# Fitting a nanobody to ribosomal protein eL33

The surface covered by the binder in this study was a face of β-strands edged by loops, where hydrophobic side chains lay among several lysines. It belonged to the large ribosomal subunit protein eL33 from a Candidatus Bathyarchaeota archaeon, and the binder was a nanobody of 121 residues. Nothing was tested at the bench: all structures and all effects on binding were computed.

Target sequence: MVKEKTEGLTYATVINFRIGLKTQKNNELLLKIPNIEDSSRAAGYIGKKVVCLLGSKKIHGKIVDVHGKNGVVRARFKKGLPGDVVGTKVLVF

Starting nanobody: QVQLQESGGGLVQAGGSLRLSCAASGRTSSINAYGWFRQAPGTEREFVAAILWIDDSPYYADSVKGRFTISIDKAKNTVYLQMNSLKPEDTAVYYCAAAQFDSRYSMDDYWGQGTQVTVSS

Folding the sequences together gives this model.
């Protein structure tokens, strides 16, 4: 099937924090979007809004770039996120 | 198991208004967000608006901001889309959607069958 872009209410899985030059960037996450396996398709998500829901709290962010060649994207959030966010889901608009 | 039923579509003249409703039933606990999406013939489905359950925070596509308002009646589990200043390019089938997830364990999407909105010039 040719690449299907879902512009709808999409989830991404938090893979890890972005690691900078030997430091962790607490407000930047690496996200895996289902069925997106290459950087070309991942680039279509640049600029989309993301929301991380942690219990009763929400933290807003935006997809700012692709990461690597395997469909991972990088999102920047307005606040730092706790370490237990890894493995959770975020909403992508 | 969540069922979504849209209503309120129809034919309206440009500049007019329409209010869509989406009633949710079934296992609606843990729904984190509701949204509206639309699809015109020959196009991909596009995001219109979303609302978060936790605090009613609304989100809008740029093309509808200032004209459309999303809201929720939590007692009725019903989401609304108030559409004002309608344009012919708003013509589409409008779908209600719900996102239900525990941030650690599971993720589910639910979709309604859609309701047609036609805006004549």
């Amino acid at each position: 099937m040719v690449k299907e872009k879902t512009e709808g209410l999409t989830y991404a899985t938090v893979i890890n924090f972005r690691i900078g030059l030997k430091t962790q960037k607490n407000n930047e996450l690496l996200l895996k979007i289902p069925n997106i396996e290459d950087s070309s398709r991942a680039a279509g998500y640049i600029g989309k809004k993301v929301v991380c829901l942690l219990g009763s709290k929400k933290i807003h962010g935006k997809i700012v770039d692709v990461h690597g060649k395997n469909g991972v994207v990088r999102a920047r959030f307005k606040k730092g996120l706790p370490g237990d966010v890894v493995g959770t889901k975020v909403l992508v608009f | 198991q969540v069922q979504l039923q849209e209503s309120g579509g129809g034919l309206v003249q440009a500049g007019g208004s329409l209010r869509l409703s989406c009633a949710a039933s079934g296992r609606t606990s843990s729904i984190n967000a509701y949204g509206w999406f639309r699809q015109a013939p020959g196009t991909e489905r596009e995001f219109v608006a979303a609302i978060l359950w936790i605090d009613d925070s609304p989100y809008y596509a740029d093309s509808v901001k200032g004209r459309f308002t999303i809201s929720i009646d939590k007692a009725k589990n019903t989401v609304y889309l108030q559409m004002n200043s309608l344009k012919p390019e708003d013509t589409a089938v409008y779908y209600c959607a719900a996102a239900q997830f525990d941030s650690r364990y599971s993720m589910d999407d639910y979709w309604g069958q859609g309701t047609q909105v036609t805006v004549s010039s």

Residues were numbered sequentially along each chain, without an antibody numbering scheme. Each candidate was made from the working design, the best so far, and compared with it. Substitutions always refer to the binder. The starting nanobody had no reliably predicted placement on the target.

## The CDR loops and the strand face

The first candidate combined L to A at position 52 in CDR2 with A to M at position 98 and F to S at position 101 in CDR3, and it was predicted to underperform the starting design. Neither molecule had a dependable pose, so no contacts could explain the difference. The starting design was kept.

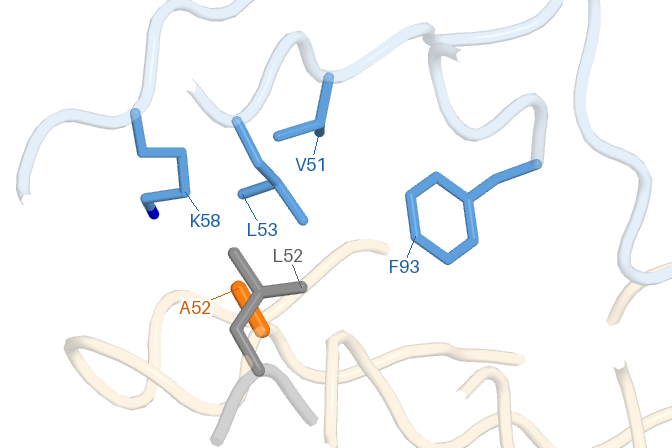
L to A at position 52 near target V51, L53, K58 and F93, with the old side chain gray, the new one orange and target residues blue, as in all the close-ups. Only one of the repeated predictions is pictured each time, with dashes for its possible hydrogen bonds; some don't hold up in repeat predictions, and the text doesn't count them.

A candidate with N to V at position 32 in CDR1, plus A to L at position 50 and Y to F at position 59 in CDR2, was worth a look, because it greatly improved predicted binding. A defined pose appeared. V32 rested on target L53 and L91, L50 on target F93, and F59 on target V51, H60 and F93. All three substitutions made the binder more hydrophobic, which plausibly suited this nonpolar patch, although none could be credited alone. This became the working design.

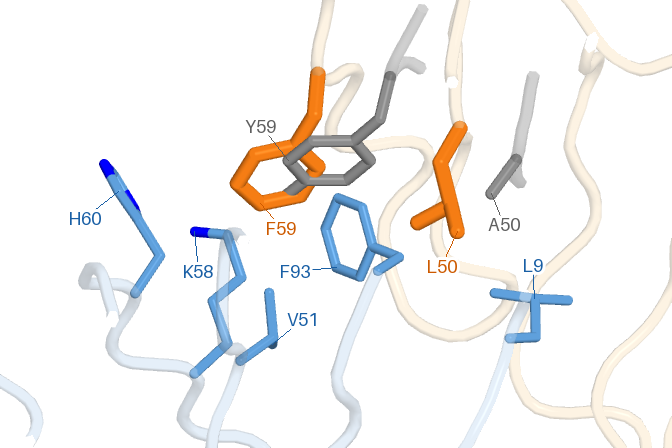
Y to F at position 59 and A to L at position 50, with target V51, H60 and F93.

## CDR2 near the lysines and CDR3 along the strands

All told, the candidate with S to R at position 57 and S to F at position 106 was predicted to bind much more weakly. S57 had hydrogen-bonded to target K58, and S106 in CDR3 had lain against target Y11. With both enlarged, the model no longer settled on a pose. Charge repulsion from the lysine or crowding by the new ring could have been responsible, and both were discarded.

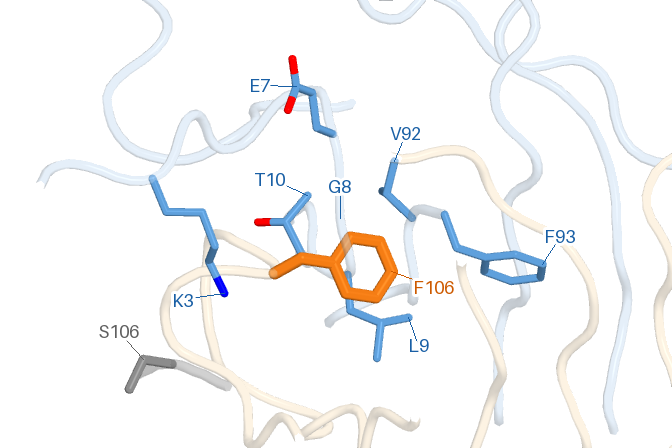
S to F at position 106, laid onto the earlier design's pose, near target E7, G8, L9 and T10.

According to the prediction, the candidate with S to A at position 57 and D to F at position 109 bound about as well as the working design. D109 in CDR3 had only grazed target K5 and L9, whereas F109 covered target L9, T10, Y11 and L91 in a shifted pose. However, A57 lost the hydrogen bond to target K58, and V32 left target L91. Gains and losses may have cancelled, and neither substitution was kept.

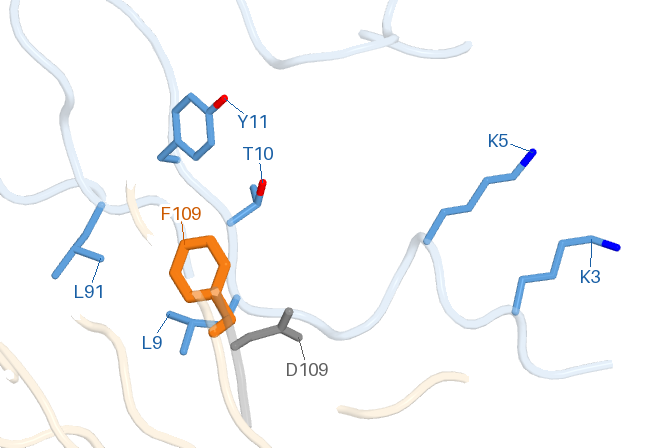
D to F at position 109, with target L9, T10, Y11 and L91.

Assessed next, F to Y at position 59 with F to M at position 101 gave a binder predicted to perform much like the working design. Y59 kept the ring's contacts and added a hydrogen bond to target H60. M101 only brushed target L53 and K89, where F101 had packed on K89 and L91. Binder R104 also gained a salt bridge to target D84. The extra polar bonds brought no net benefit, and the working design stood.

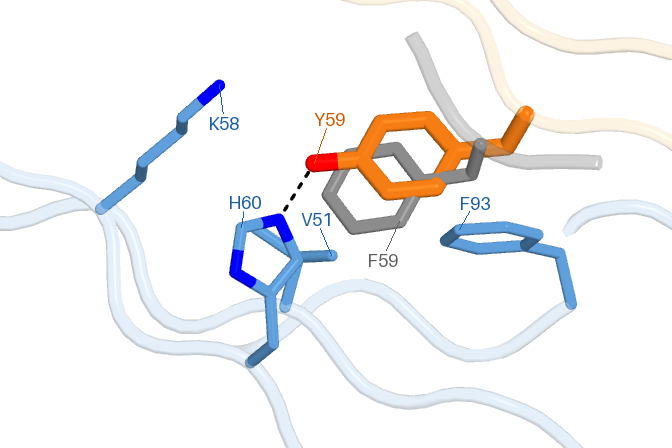
F to Y at position 59, with target V51, H60 and F93.

The combination of F to Y at position 101, S to G at position 103 and R to P at position 104 merited attention, because it severely impaired predicted binding. The pose moved, and Y101 turned from target K89 and L91 to L53, bonding to its backbone. G103 made no lasting contact, while P104 met target T88 and the backbone of K89, a residue that S103 and R104 had only skimmed. Binder V32, F47 and M107 each lost a contact. Glycine beside proline may have reshaped CDR3 unfavorably, and the set was dropped.

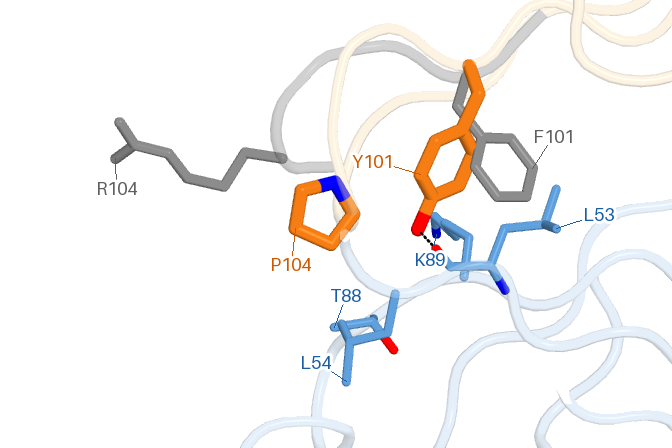
F to Y at position 101 and R to P at position 104, with the old binder laid onto the new pose, near target L53, L54, T88 and K89.

On balance, the candidate with S to R at position 57 and D to E at position 109 had weaker predicted binding and was set aside. In a shifted pose, R57 bonded to target H60, giving up the serine's partner K58, and E109 made only glancing contact with target L9, T10 and Y11. Both candidates with R57 had now fallen short, which suggested that a long cation fitted poorly there, though it was never tested alone.

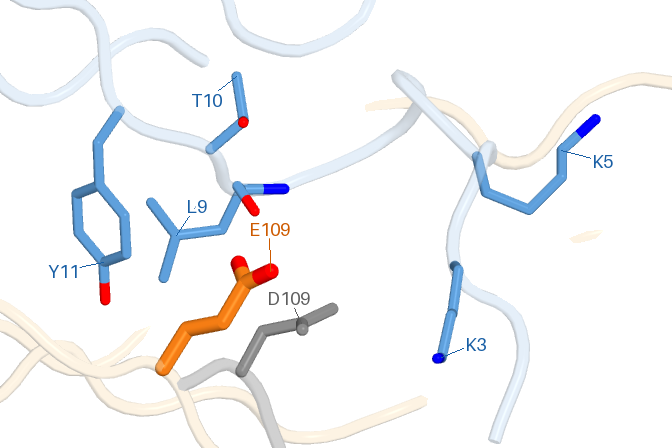
D to E at position 109, with target L9, T10 and Y11.

By the model's account, L to D at position 50 with S to D at position 57 bound far worse than the working design. L50 had packed on target F93 and S57 on target K58, but the candidate had no trustworthy pose. An aspartate might seem a natural partner for the lysine. At position 50, however, burying a charge against an aromatic ring would probably be costly. Neither substitution was retained.

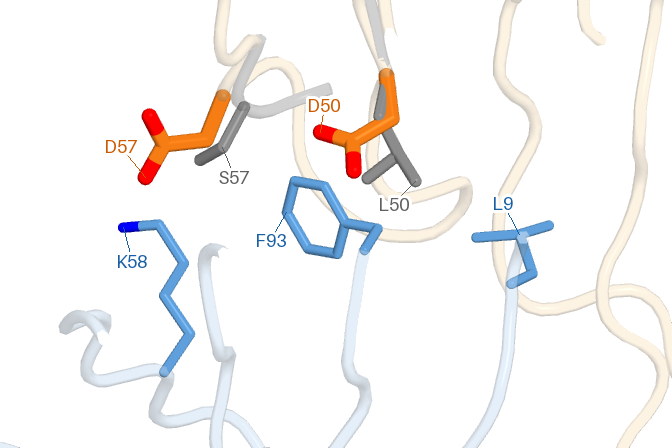
L to D at position 50 and S to D at position 57, laid onto the earlier design's pose, with target L9, K58 and F93.

When F to Y at position 59, F to M at position 101 and S to E at position 106 were assessed together, the binder was predicted to fall far behind the working design. The first two had been neutral as a pair, so the comparison pointed to E106. It traded the serine's packing on target Y11 for a salt bridge with target K89, and the pose shifted. Y59 lost target V51, and M101 lost steady contact altogether. The salt bridge apparently did not repay that rearrangement, and the candidate was discarded.

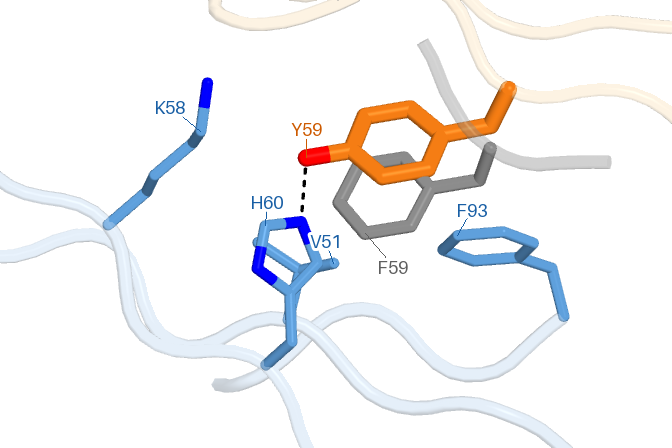
F to Y at position 59, shown with target V51, K58, H60 and F93.

## CDR3 and the target's N-terminal segment

The candidate with D to P at position 102, S to N at position 103 and D to F at position 109 deserved a look, because it improved predicted binding. F109 again replaced an aspartate's marginal contacts with packing on target L9, T10, Y11 and L91. P102 and N103 made no steady contact, where their predecessors had grazed target K89. As the pose adjusted, binder F101 reached target L53 and R104 paired with target D84. F109 had brought no gain alongside A57, so keeping S57 or reshaping the loop may have mattered. All three substitutions entered the working design.

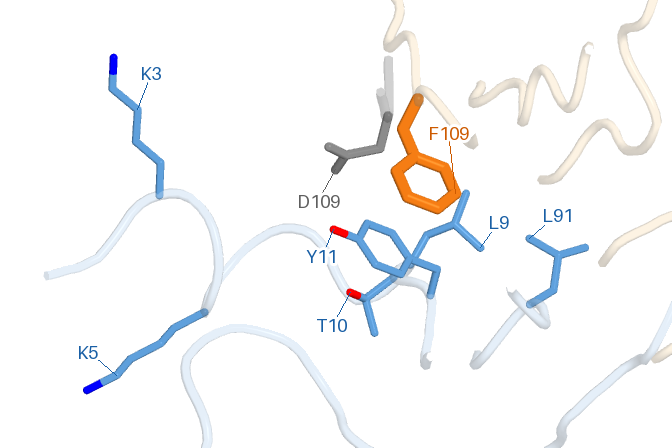
D to F at position 109, shown with target K5, L9, T10, Y11 and L91.

All told, L to A at position 50 with F to D at position 109 made predicted binding much weaker. A50 still touched target F93, but D109 gave up the ring's whole patch and barely reached target G8. Binder Y105 also lost a backbone hydrogen bond to target K89. Removing hydrophobic bulk from two sites was the likely cause, and the working design stayed.

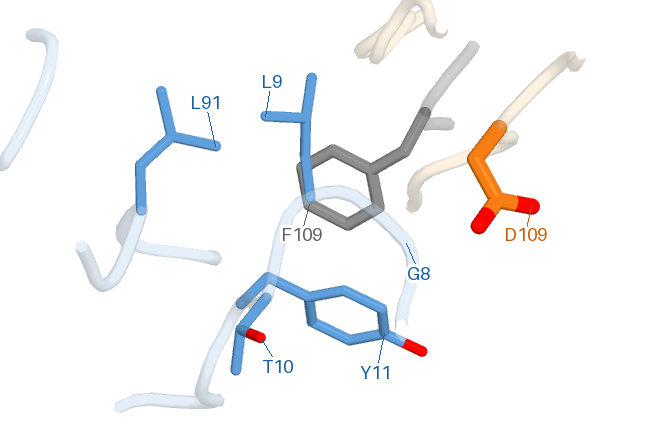
F to D at position 109, with target G8, L9, T10, Y11 and L91.

According to the prediction, the candidate with L to A at position 50 and F to Y at position 59 bound worse than the working design. A50 again kept target F93, but the pose moved, and Y59 held only target K49 and F93, losing V51 and H60. Since Y59 had been tolerated in an earlier background, suspicion fell on the smaller residue at position 50. The milder loss than in the preceding candidate also hinted at the value of F109. Neither substitution was adopted.

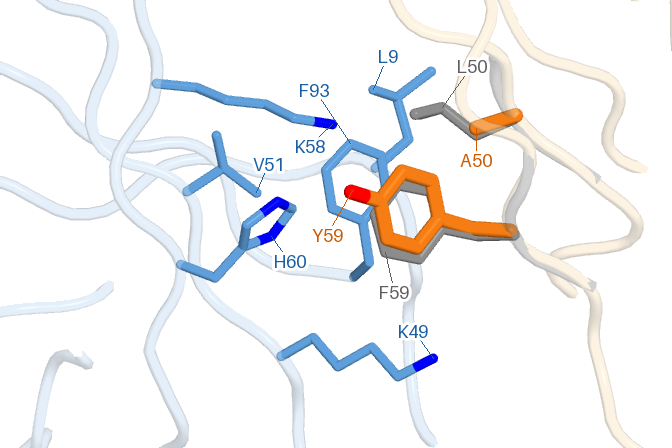
F to Y at position 59 and L to A at position 50, with the old binder laid onto the new pose, near target K49, V51, H60 and F93.

Assessed as a group, I to F at position 54, S to G at position 106 and F to H at position 109 were predicted to underperform the working design. F54 in CDR2 loosened the isoleucine's contact with target S56, and G106 lost a faint contact with target K89. H109 retained only target L9, as might be expected of a smaller, more polar ring. The pose shifted, breaking the salt bridge from binder R104 to target D84, and the group was rejected.

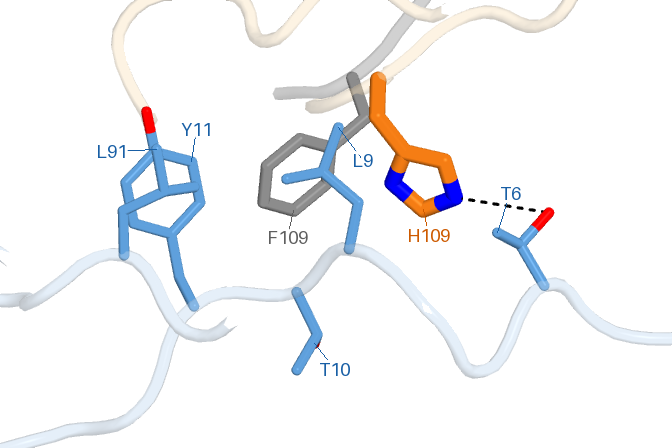
F to H at position 109, with target L9, T10, Y11 and L91.

## The loops around target K89 and K58

F to M at position 101 with S to R at position 106 was worth examining, because it strengthened predicted binding. M101 packed on target L53 and K89 just as F101 had, and R106, like the serine, hardly touched target K89. The visible gain was binder M107 reaching target V90. Flexible side chains may have let CDR3 settle more closely, but the contacts explained little. Both substitutions were carried into the working design.

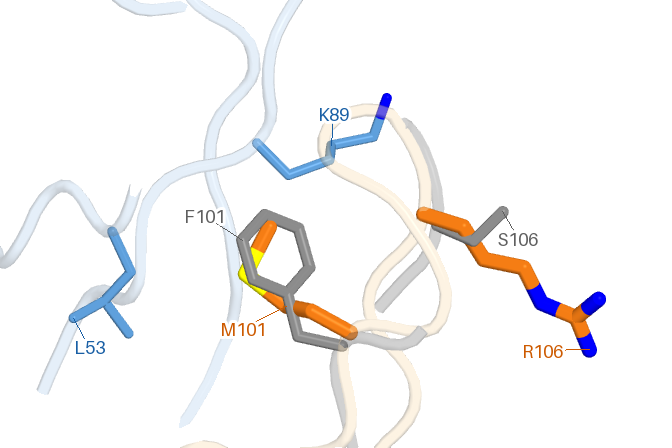
F to M at position 101 and S to R at position 106, with target L53 and K89.

Overall, the candidate with R to S at position 104 and R to L at position 106 was expected to bind more weakly. R104 had packed on target L54 and T88, bonded to the backbones of D84 and K89, and formed a salt bridge with D84. S104 did none of this, L106 lost the arginine's slight contact, and the pose moved. The loss of R104 seemed the likelier cause, and both arginines were kept.

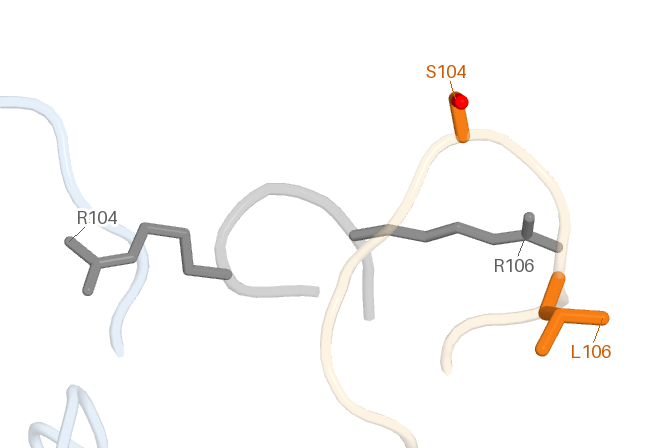
R to S at position 104 and R to L at position 106, with the old binder laid onto the new pose and no target residue close enough to draw.

In the prediction, V to K at position 32 with D to W at position 55 bound about the same as the working design. K32 still packed on target L53, presumably through its aliphatic stem. In CDR2, W55 exchanged the aspartate's salt bridge with target K58 for packing on target L53, S56, K57 and K58 and a hydrogen bond to the S56 backbone. Binder S57 lost its hydrogen bond to K58. Broader packing apparently just offset the lost polar bonds, so the working design was unchanged.

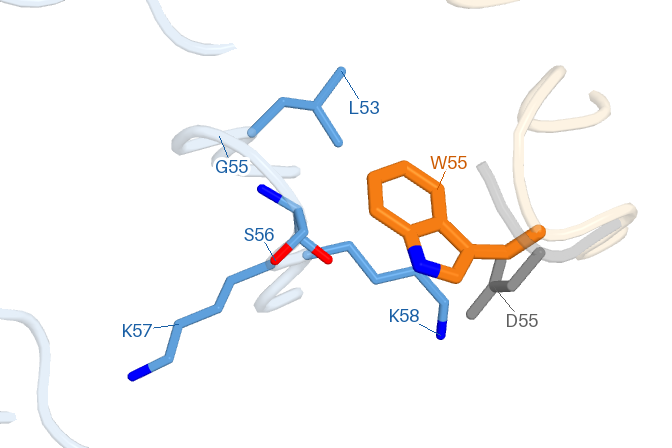
D to W at position 55, with target L53, S56, K57 and K58.

Assessed together, L to V at position 50, M to E at position 101 and Y to F at position 105 gave a binder predicted to trail the working design. V50 kept target F93 but no longer reached L91. E101 barely met target L53 and K89, despite the lysine's opposite charge. F105 kept target G87 and T88 but lost the tyrosine's hydrogen bond to the K89 backbone. Any of these losses could have contributed, and none of the substitutions was kept.

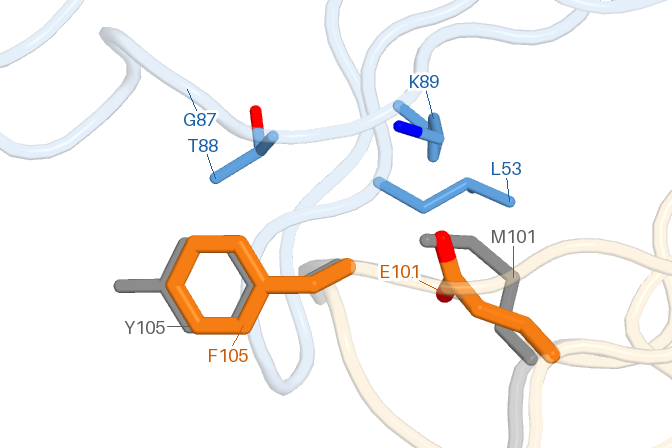
Y to F at position 105 and M to E at position 101, with target L53, G87, T88 and K89.

## The whole interface

The best design carried V32, L50, F59, M101, P102, N103, R106 and F109. It had a confidently modelled interface and was predicted to bind far better than the starting nanobody.

Final nanobody: QVQLQESGGGLVQAGGSLRLSCAASGRTSSIVAYGWFRQAPGTEREFVALILWIDDSPFYADSVKGRFTISIDKAKNTVYLQMNSLKPEDTAVYYCAAAQMPNRYRMDFYWGQGTQVTVSS

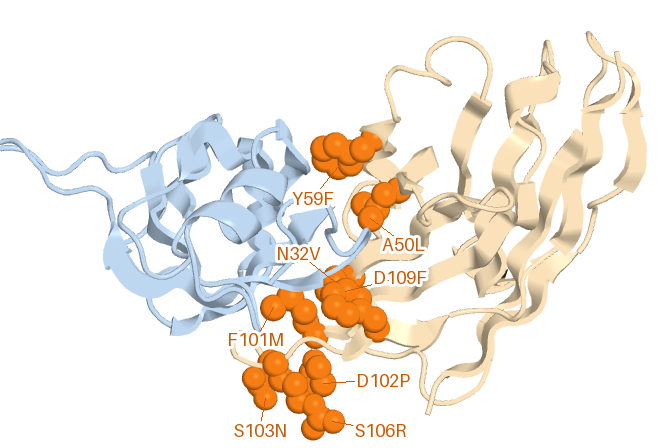
The final complex, with the target pale blue, the binder pale orange and side chains that differ from the start as orange spheres.

The predictions favored hydrophobic coverage of the target's strands. In the binder, that meant a full-sized aliphatic residue at position 50 over target L91 and F93, an aromatic ring at 59 over target V51, H60 and F93, and phenylalanine at 109 over target L9, T10, Y11 and L91. Binder V32 and M101 covered target L53, M107 lay on target Y11 and K89 to L91, and framework F37, F47 and W111 extended the packing.

Among polar contacts, the predictions favored binder R104 reaching target D84 and Y105 bonding to the backbone of target K89. Near target K58, they favored a small residue at binder position 57, while position 55 tolerated either a salt bridge or aromatic packing.

They disfavored shrinking or charging position 50, arginine at 57, a return to polar residues at 109, and glutamate at 106 even when it paired with a target lysine. Since substitutions were tried in groups, these preferences were inferences, best supported where several candidates agreed.